# Substitutions in an antibody Fv against a BFD-like [2Fe-2S]-binding domain

The target was a BFD-like [2Fe-2S]-binding domain-containing protein from Campylobacterales.

Target sequence: MTVCICQNVTLDDIADLIEKYGNDPEVIKEKADIGKGCGECLETSCDSVDLPWPYAMANAQAMLKQR

Starting Fv, numbered sequentially along each chain: VH: EVQLVESGGGLVQPGGSLRLSCAASGFIFRKYAMDWVRQAPGKGLEWVADVQVKKLIMIYNQRFKGRFTLSVDRSKNTLYLQMNSLRAEDTAVYYCARANPRTKAFEYWGQGTLVTVSS VL: DIQMTQSPSSLSASVGDRVTITCKASQDISDELAWYQQKPGKAPKLLIYSASNLQTGVPSRFSGSGSGTDFTLTISSLQPEDFATYYCQQTYWFPYTFGQGTKVEIK

Predicted structure:
Amino acid sequence: MTVCICQNVTLDDIADLIEKYGNDPEVIKEKADIGKGCGECLETSCDSVDLPWPYAMANAQAMLKQR
Amino acid sequence: EVQLVESGGGLVQPGGSLRLSCAASGFIFRKYAMDWVRQAPGKGLEWVADVQVKKLIMIYNQRFKGRFTLSVDRSKNTLYLQMNSLRAEDTAVYYCARANPRTKAFEYWGQGTLVTVSS
Amino acid sequence: DIQMTQSPSSLSASVGDRVTITCKASQDISDELAWYQQKPGKAPKLLIYSASNLQTGVPSRFSGSGSGTDFTLTISSLQPEDFATYYCQQTYWFPYTFGQGTKVEIK
Repeated sequence: MTVCICQNVTLDDIADLIEKYGNDPEVIKEKADIGKGCGECLETSCDSVDLPWPYAMANAQAMLKQR
Repeated sequence: EVQLVESGGGLVQPGGSLRLSCAASGFIFRKYAMDWVRQAPGKGLEWVADVQVKKLIMIYNQRFKGRFTLSVDRSKNTLYLQMNSLRAEDTAVYYCARANPRTKAFEYWGQGTLVTVSS
Repeated sequence: DIQMTQSPSSLSASVGDRVTITCKASQDISDELAWYQQKPGKAPKLLIYSASNLQTGVPSRFSGSGSGTDFTLTISSLQPEDFATYYCQQTYWFPYTFGQGTKVEIK
């Protein structure tokens, strides 16, 4: 499930980063370079990805609870 | 012109259910995130849930523990809130709002619909 | 969850007064804060988005400032139509949360 096309980031990548660095959205955003390319994934309306960044942390946290 | 019209509020007994509707017009519905926000009488605002309409991505305030469920009929440009196991503390005016995709601020609000949960 | 704390809870002021309302976030939310005005029996109305940007159609006497954790809404010269309740809201992360409100009343 794609979160950022420009940085080639998936929801699994976000979940892995949360396990390593904690659940602070700004820390994870920086570690994954979210928004440093085209910036489209920062908007809720982004069509380029499966899961725009505003929704990513909550969904990654839910994924981690099921691991 | 953007318009949001809530309906479906009313009087319901504790433990009951109610389905609220938010009819949207004047914009391309599936380009936005839509939210429900409630306000108990004499109290502040409380965010309930968000749906990204195109992809049907739904985020819920965990405070309600799955008692409330969003759904969308994109052919009717209508957002729904199904409320189950209602309690007295759910008594509130329920607003739907359209969120700006970049800022996430609620730029447009409906007039609200009142839900009263009382014996 | 991010808690938003407004100060004061209420205030009394005269037409023409300069009014300031503050909002404090329990963690850094960058500039992702909105201000709303609500009059009795009406839906909230967006005044300020992204901490400092004036929404279209809102009078220029309203302004917002701040970033991080501390934010301020200022009304430079209070008008009769500005007596209302004001709410801040963080839009940084789910769940979205509002301050408890500040009621501005006529002195």

All structures and changes in binding described here were predicted by computation, and none was measured.

## 1. Heavy R102Y

With heavy R102Y, predicted binding was reduced. The arginine, in CDR-H3, had rested against target E43, whereas the mutant could not be placed reliably on the target. Tyrosine probably made a poorer neighbor for glutamate than a flexible, positive side chain. The starting Fv remained the working design.

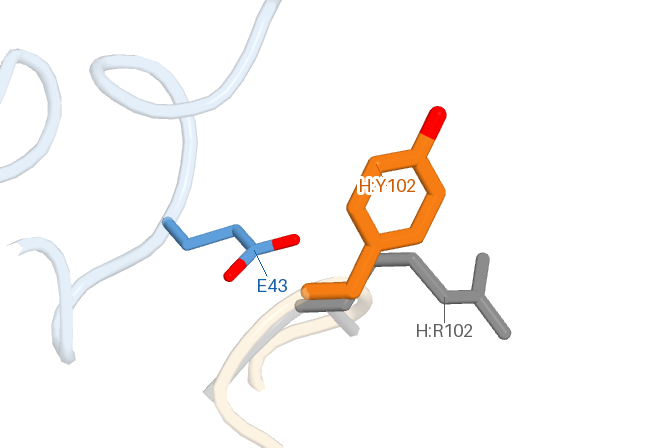
Heavy R102Y beside target E43, with the old side chain in gray, the new one in orange and the target in blue. The close-ups each come from a single predicted structure, whose polar contacts are dashed; a bond that most other predictions lack is treated as absent in the text.

## 2. Heavy K55N

The heavy K55N mutant was predicted to bind more weakly and was dropped. From CDR-H2, the lysine had hydrogen-bonded to the backbone of target V49 and lain against target D50 and P52. No dependable complex emerged with asparagine, which is neutral and may have been too short to reach into this acidic loop.

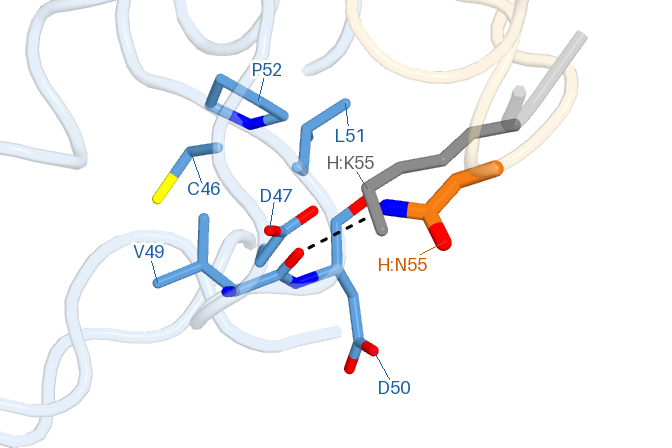
Heavy K55N with target C46, D47, V49, D50, L51 and P52.

## 3. Heavy Q52R, heavy P101N and light W93M

Combining heavy Q52R, heavy P101N and light W93M reduced predicted binding. Heavy Q52 had touched target Y55 and hydrogen-bonded to the backbone of target T44. Heavy P101 had also bonded to T44, backbone to backbone, while light W93 in CDR-L3 had covered target P25, P54 and M57. The mutant's placement was uncertain, and no single substitution could be blamed. All three were discarded.

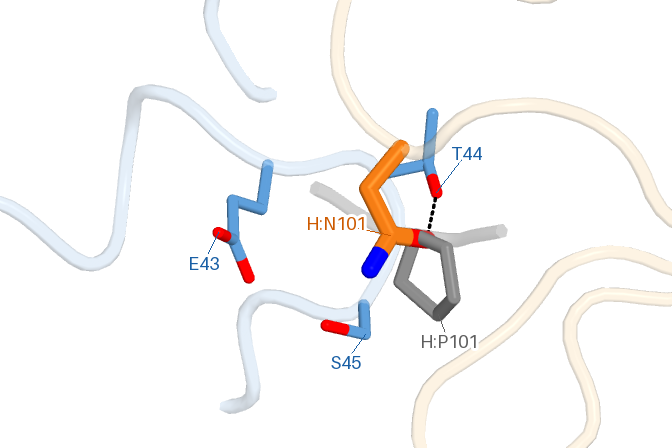
Heavy P101N with target E43, T44 and S45.

## 4. Heavy I59V, heavy K104R and light W93Y

Predicted binding was essentially unchanged by heavy I59V, heavy K104R and light W93Y together. The valine in CDR-H2 still met target Y55. In CDR-H3, arginine kept the lysine's contact with target T44 and reached target P54 as well. The tyrosine, smaller than tryptophan, held on to target P25 but lost P54 and M57. Gains and losses may have canceled, and the working design stayed as it was.

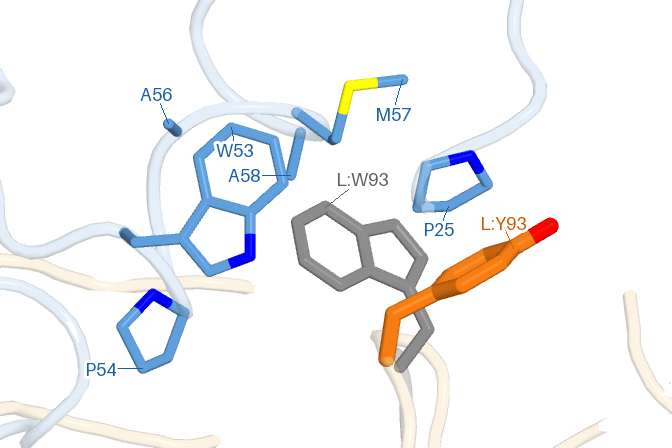
Light W93Y with target P25, W53, P54, A56, M57 and A58.

## 5. Heavy Q52D

Heavy Q52D reduced predicted binding and was not kept. The glutamine had spanned the space between the backbone of target T44 and the ring of target Y55, and the aspartate version had no well-defined binding mode. A shorter, charged group probably suited this spot less well than a neutral amide, particularly next to an acidic target loop.

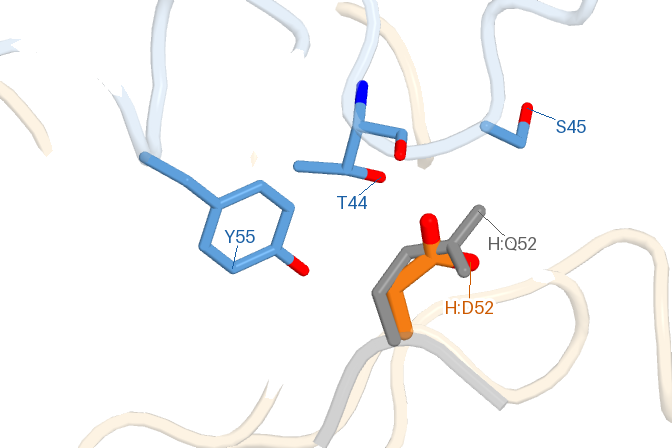
Heavy Q52D with target T44, S45 and Y55.

## 6. Heavy P101R, heavy R102K and light Y92G

The mutant carrying heavy P101R, heavy R102K and light Y92G was predicted to bind about as tightly as the working design. Heavy R101 preserved the backbone hydrogen bond to target T44 and the contact with target S45, so neither required proline. Heavy K102 formed a salt bridge with target E43, but light G92 gave up the tyrosine's hydrogen bond to the backbone of target E26.

Elsewhere, heavy Q52 settled against target T44, heavy K55 bonded to the backbone of target C46, and heavy K104 reached target P54. These extra contacts brought no net predicted benefit, and the substitutions were left behind.

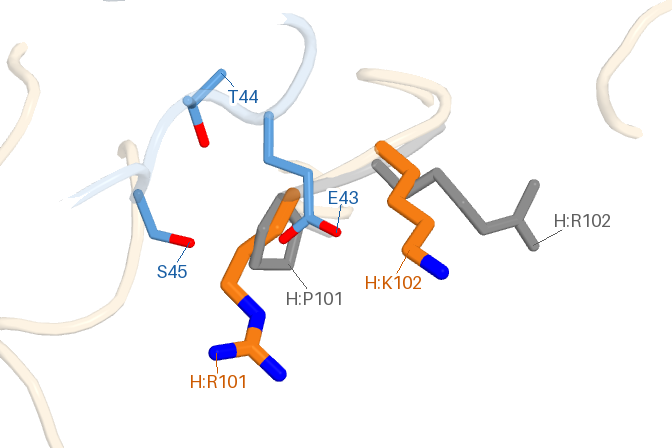
Heavy P101R and heavy R102K with target E43, T44 and S45.

## 7. Light D28N

Light D28N left predicted binding about the same. Neither the aspartate nor the asparagine at this CDR-L1 position made lasting contact with the target, which was consistent with the lost charge mattering little. The starting Fv was still the working design.

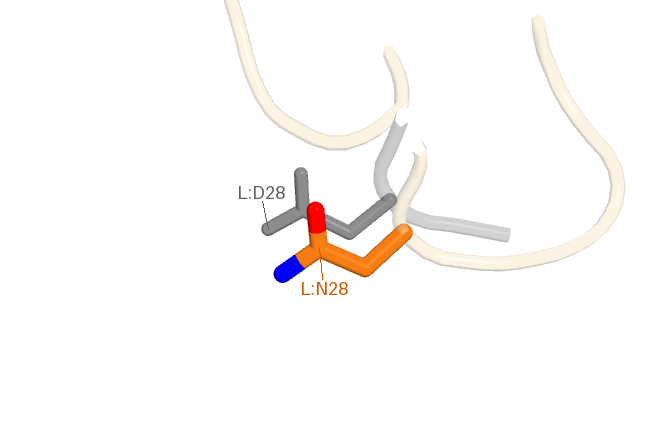
Light D28N, with no target residue near enough to be drawn.

## 8. Heavy A33G, K55E and I59L

Heavy A33G, K55E and I59L gave a mutant predicted to bind more weakly, and it was set aside. Heavy A33 in CDR-H1 had only grazed target T44 and Y55, and heavy I59 had leaned on Y55. The mutant had no trustworthy placement. Heavy K55E was a plausible culprit, since it brought a negative charge toward target D50 and removed a hydrogen-bond donor. That would agree with mutant 2, although the substitutions were not separated here.

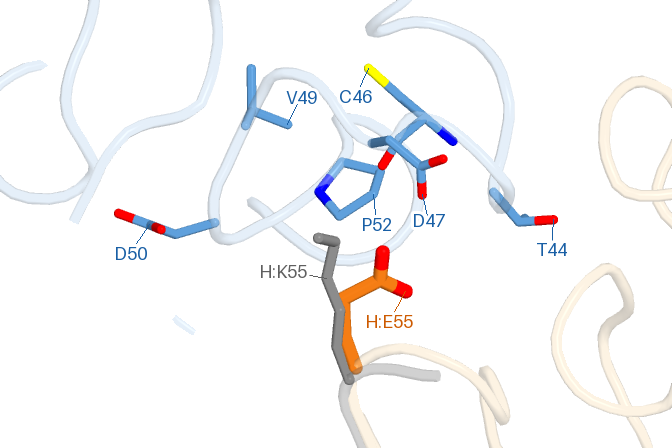
Heavy K55E, overlaid on the earlier design's pose, with target T44, C46, D47, V49, D50 and P52.

## 9. Heavy K104R, light D28N and light W93D

Predicted binding was improved by heavy K104R, light D28N and light W93D, and this mutant became the working design. Heavy R104 again touched both target T44 and P54. Light N28 stayed clear of the target, while light D93 retained only target P25 from the tryptophan's contacts. New hydrogen bonds joined heavy K55 to the backbone of target C46 and light Y92 to target D24, although light E32 moved close to the like-charged target E26.

Heavy K104R and light D28N had each appeared in a mutant with unchanged predicted binding. That made light W93D an interesting candidate, perhaps because a smaller residue let the light chain settle differently. It was never tested alone, so the gain belonged to the combination.

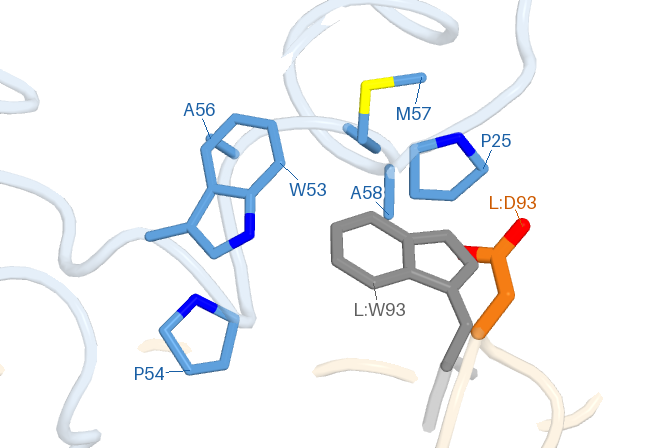
Light W93D with target P25, W53, P54, A56, M57 and A58.

## 10. Heavy I57H, light Y92F and light F94S

With heavy I57H, light Y92F and light F94S, the Fv was predicted to bind much more weakly, and none was adopted. Heavy I57 in CDR-H2 had nestled against target L51 and Y55, and light F94 in CDR-L3 had also met Y55. Light Y92 had hydrogen-bonded to target D24 and the backbone of E26.

The mutant's position could not be established. Making two nonpolar neighbors of target Y55 more polar may have been costly, but the tyrosine's hydroxyl was removed at the same time.

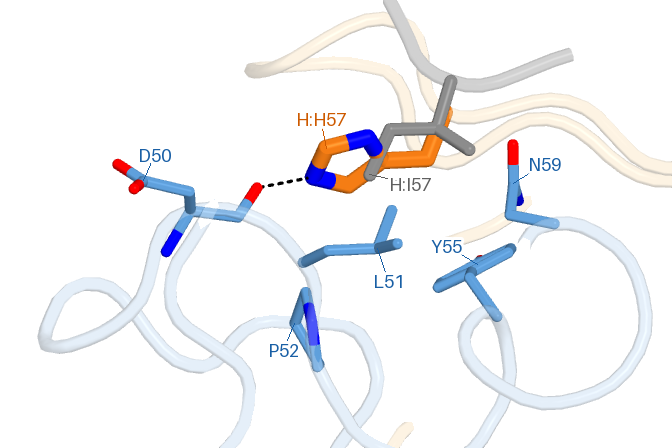
Heavy I57H with target D50, L51, P52, Y55 and N59.

## 11. Heavy I57D

On its own, heavy I57D greatly reduced predicted binding and was rejected. The isoleucine's contacts with target L51 and Y55 gave way to an unresolved binding mode. Aspartate offers little nonpolar surface and is costly to shield from water, so this hydrophobic patch was probably a poor home for it.

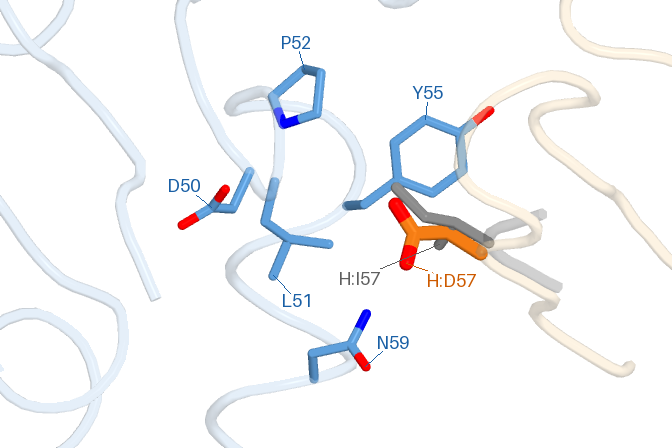
Heavy I57D with target D50, L51, P52, Y55 and N59.

## 12. Heavy R104M

Heavy R104M made no appreciable difference to predicted binding. Methionine lay against target T44 and P54 just as arginine had, while heavy A33 gained contact with T44 and heavy R102 with target L42. This suggested that a long, flexible side chain served here with or without a charge. The working design kept arginine.

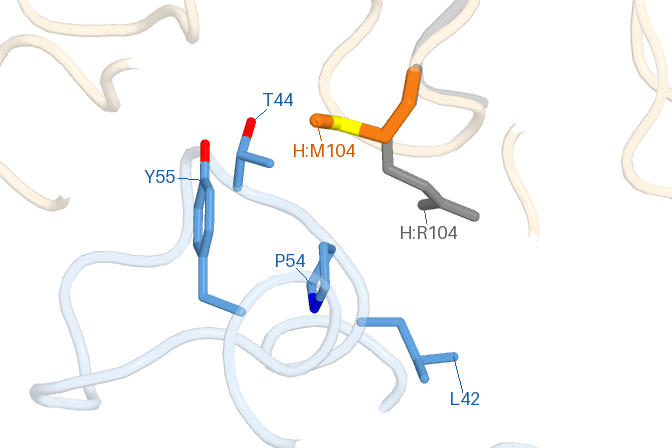
Heavy R104M with target L42, T44, P54 and Y55.

## 13. Light Y92N

The light Y92N mutant was predicted to bind more tightly and took over as the working design. Tyrosine had lain across target P25 and E26, hydrogen-bonding to D24 and the E26 backbone. Asparagine replaced all of this with a hydrogen bond to E26, and light E32 in CDR-L1 gained a salt bridge with target K29.

The compact amide may have allowed that charge pair to form while still engaging E26. The ring seemed dispensable, as glycine had also been tolerated within mutant 6.

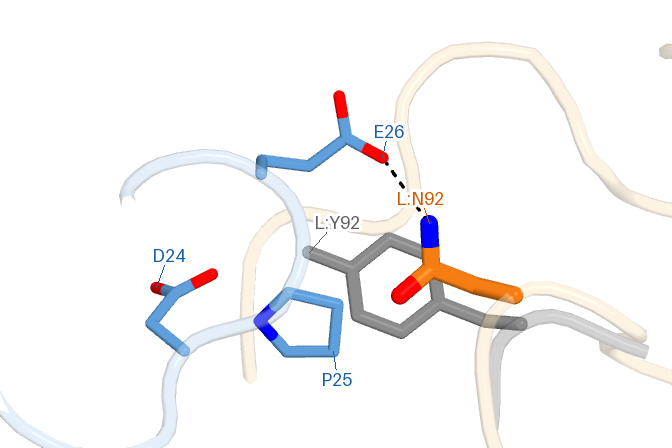
Light Y92N with target D24, P25 and E26.

## 14. Heavy A33Y

Predicted binding was sharply reduced by heavy A33Y, so alanine stayed. Its methyl group had only brushed target T44 and Y55, and with tyrosine no convincing complex was obtained. The slight contact had probably marked a tight space with no room for an aromatic ring.

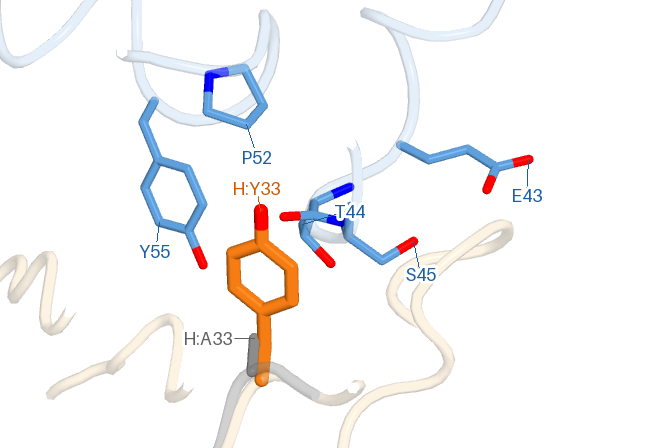
Heavy A33Y, overlaid on the earlier design's pose, with target E43, T44, S45, P52 and Y55.

## 15. Heavy I57L, heavy R102N and light D93G

Together, heavy I57L, heavy R102N and light D93G greatly reduced predicted binding. The original residues had touched target L51 and Y55, target E43 and target P25, respectively, and the mutant could not be positioned with any certainty. Leucine kept the hydrophobicity but changed the branching, asparagine removed a positive charge beside E43, and glycine may have loosened CDR-L3. Any of these could have contributed, and none was carried forward.

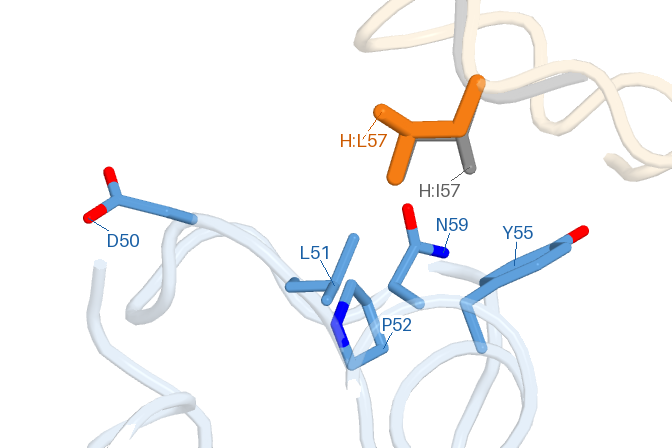
Heavy I57L, overlaid on the earlier design's pose, with target D50, L51, P52, Y55 and N59.

## 16. Heavy R30D

With heavy R30D, predicted binding was greatly improved, making this the working design. Neither residue at this CDR-H1 position had a persistent contact with the target, and the only change elsewhere was the loss of the hydrogen bond from heavy Q52 to the backbone of target T44. The contacts did not explain the gain. An indirect effect on loop shape or on the nearby heavy-chain lysines was possible, but speculative.

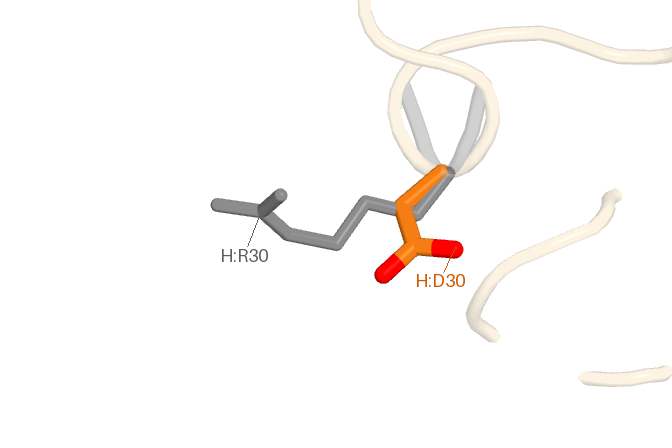
Heavy R30D, with no target residue within drawing range.

## 17. Heavy V51I

Heavy V51I was predicted to bind about as well as the working design and was not retained. Both residues at this CDR-H2 position only skimmed target Y55, so the additional carbon apparently had little to offer the interface.

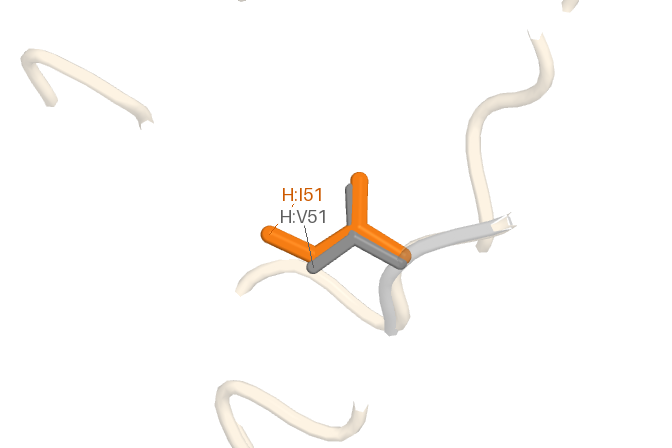
Heavy V51I, shown without target residues because none lay close enough.

## The final design and what the target wants

Mutant 16 was the best overall, carrying heavy R30D and K104R with light D28N, Y92N and W93D. It was predicted to bind much more tightly than the starting Fv, through a confidently modeled interface.

Final Fv: VH: EVQLVESGGGLVQPGGSLRLSCAASGFIFDKYAMDWVRQAPGKGLEWVADVQVKKLIMIYNQRFKGRFTLSVDRSKNTLYLQMNSLRAEDTAVYYCARANPRTRAFEYWGQGTLVTVSS VL: DIQMTQSPSSLSASVGDRVTITCKASQNISDELAWYQQKPGKAPKLLIYSASNLQTGVPSRFSGSGSGTDFTLTISSLQPEDFATYYCQQTNDFPYTFGQGTKVEIK

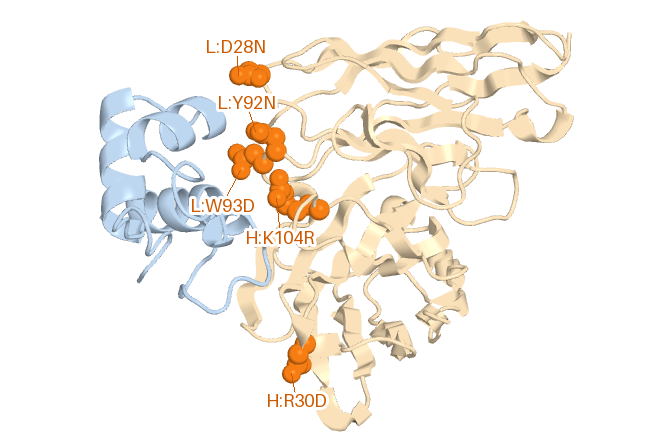
The final complex, with the target in pale blue, the Fv in pale orange and side chains that differ from the start as orange spheres.

The predictions favored a close-fitting pocket around helical target Y55. Heavy I57, heavy I59 and light F94 supplied nonpolar surface, heavy D50 a hydrogen bond, and heavy Q52 a neutral amide alongside. Heavy A33 was best left small.

Along the acidic loop from target E43 to D50, they favored long, positive side chains: arginine or lysine at heavy 102 beside E43, heavy K54 paired with D47, and heavy K55 bonding to the target backbone. Heavy 101 contributed a backbone hydrogen bond, and heavy 104 accepted either arginine or methionine against target T44 and P54.

Near target P25, E26 and K29, the favored arrangement was small and polar, with light N92 and D93 accompanied by the salt bridge from light E32. Outside the contacts, aspartate was strongly preferred to arginine at heavy 30, for reasons that remained unclear.

The predictions argued against bulk at heavy 33, aspartate at heavy 52 or 57, and giving up the positive side chains at heavy 55 and 102.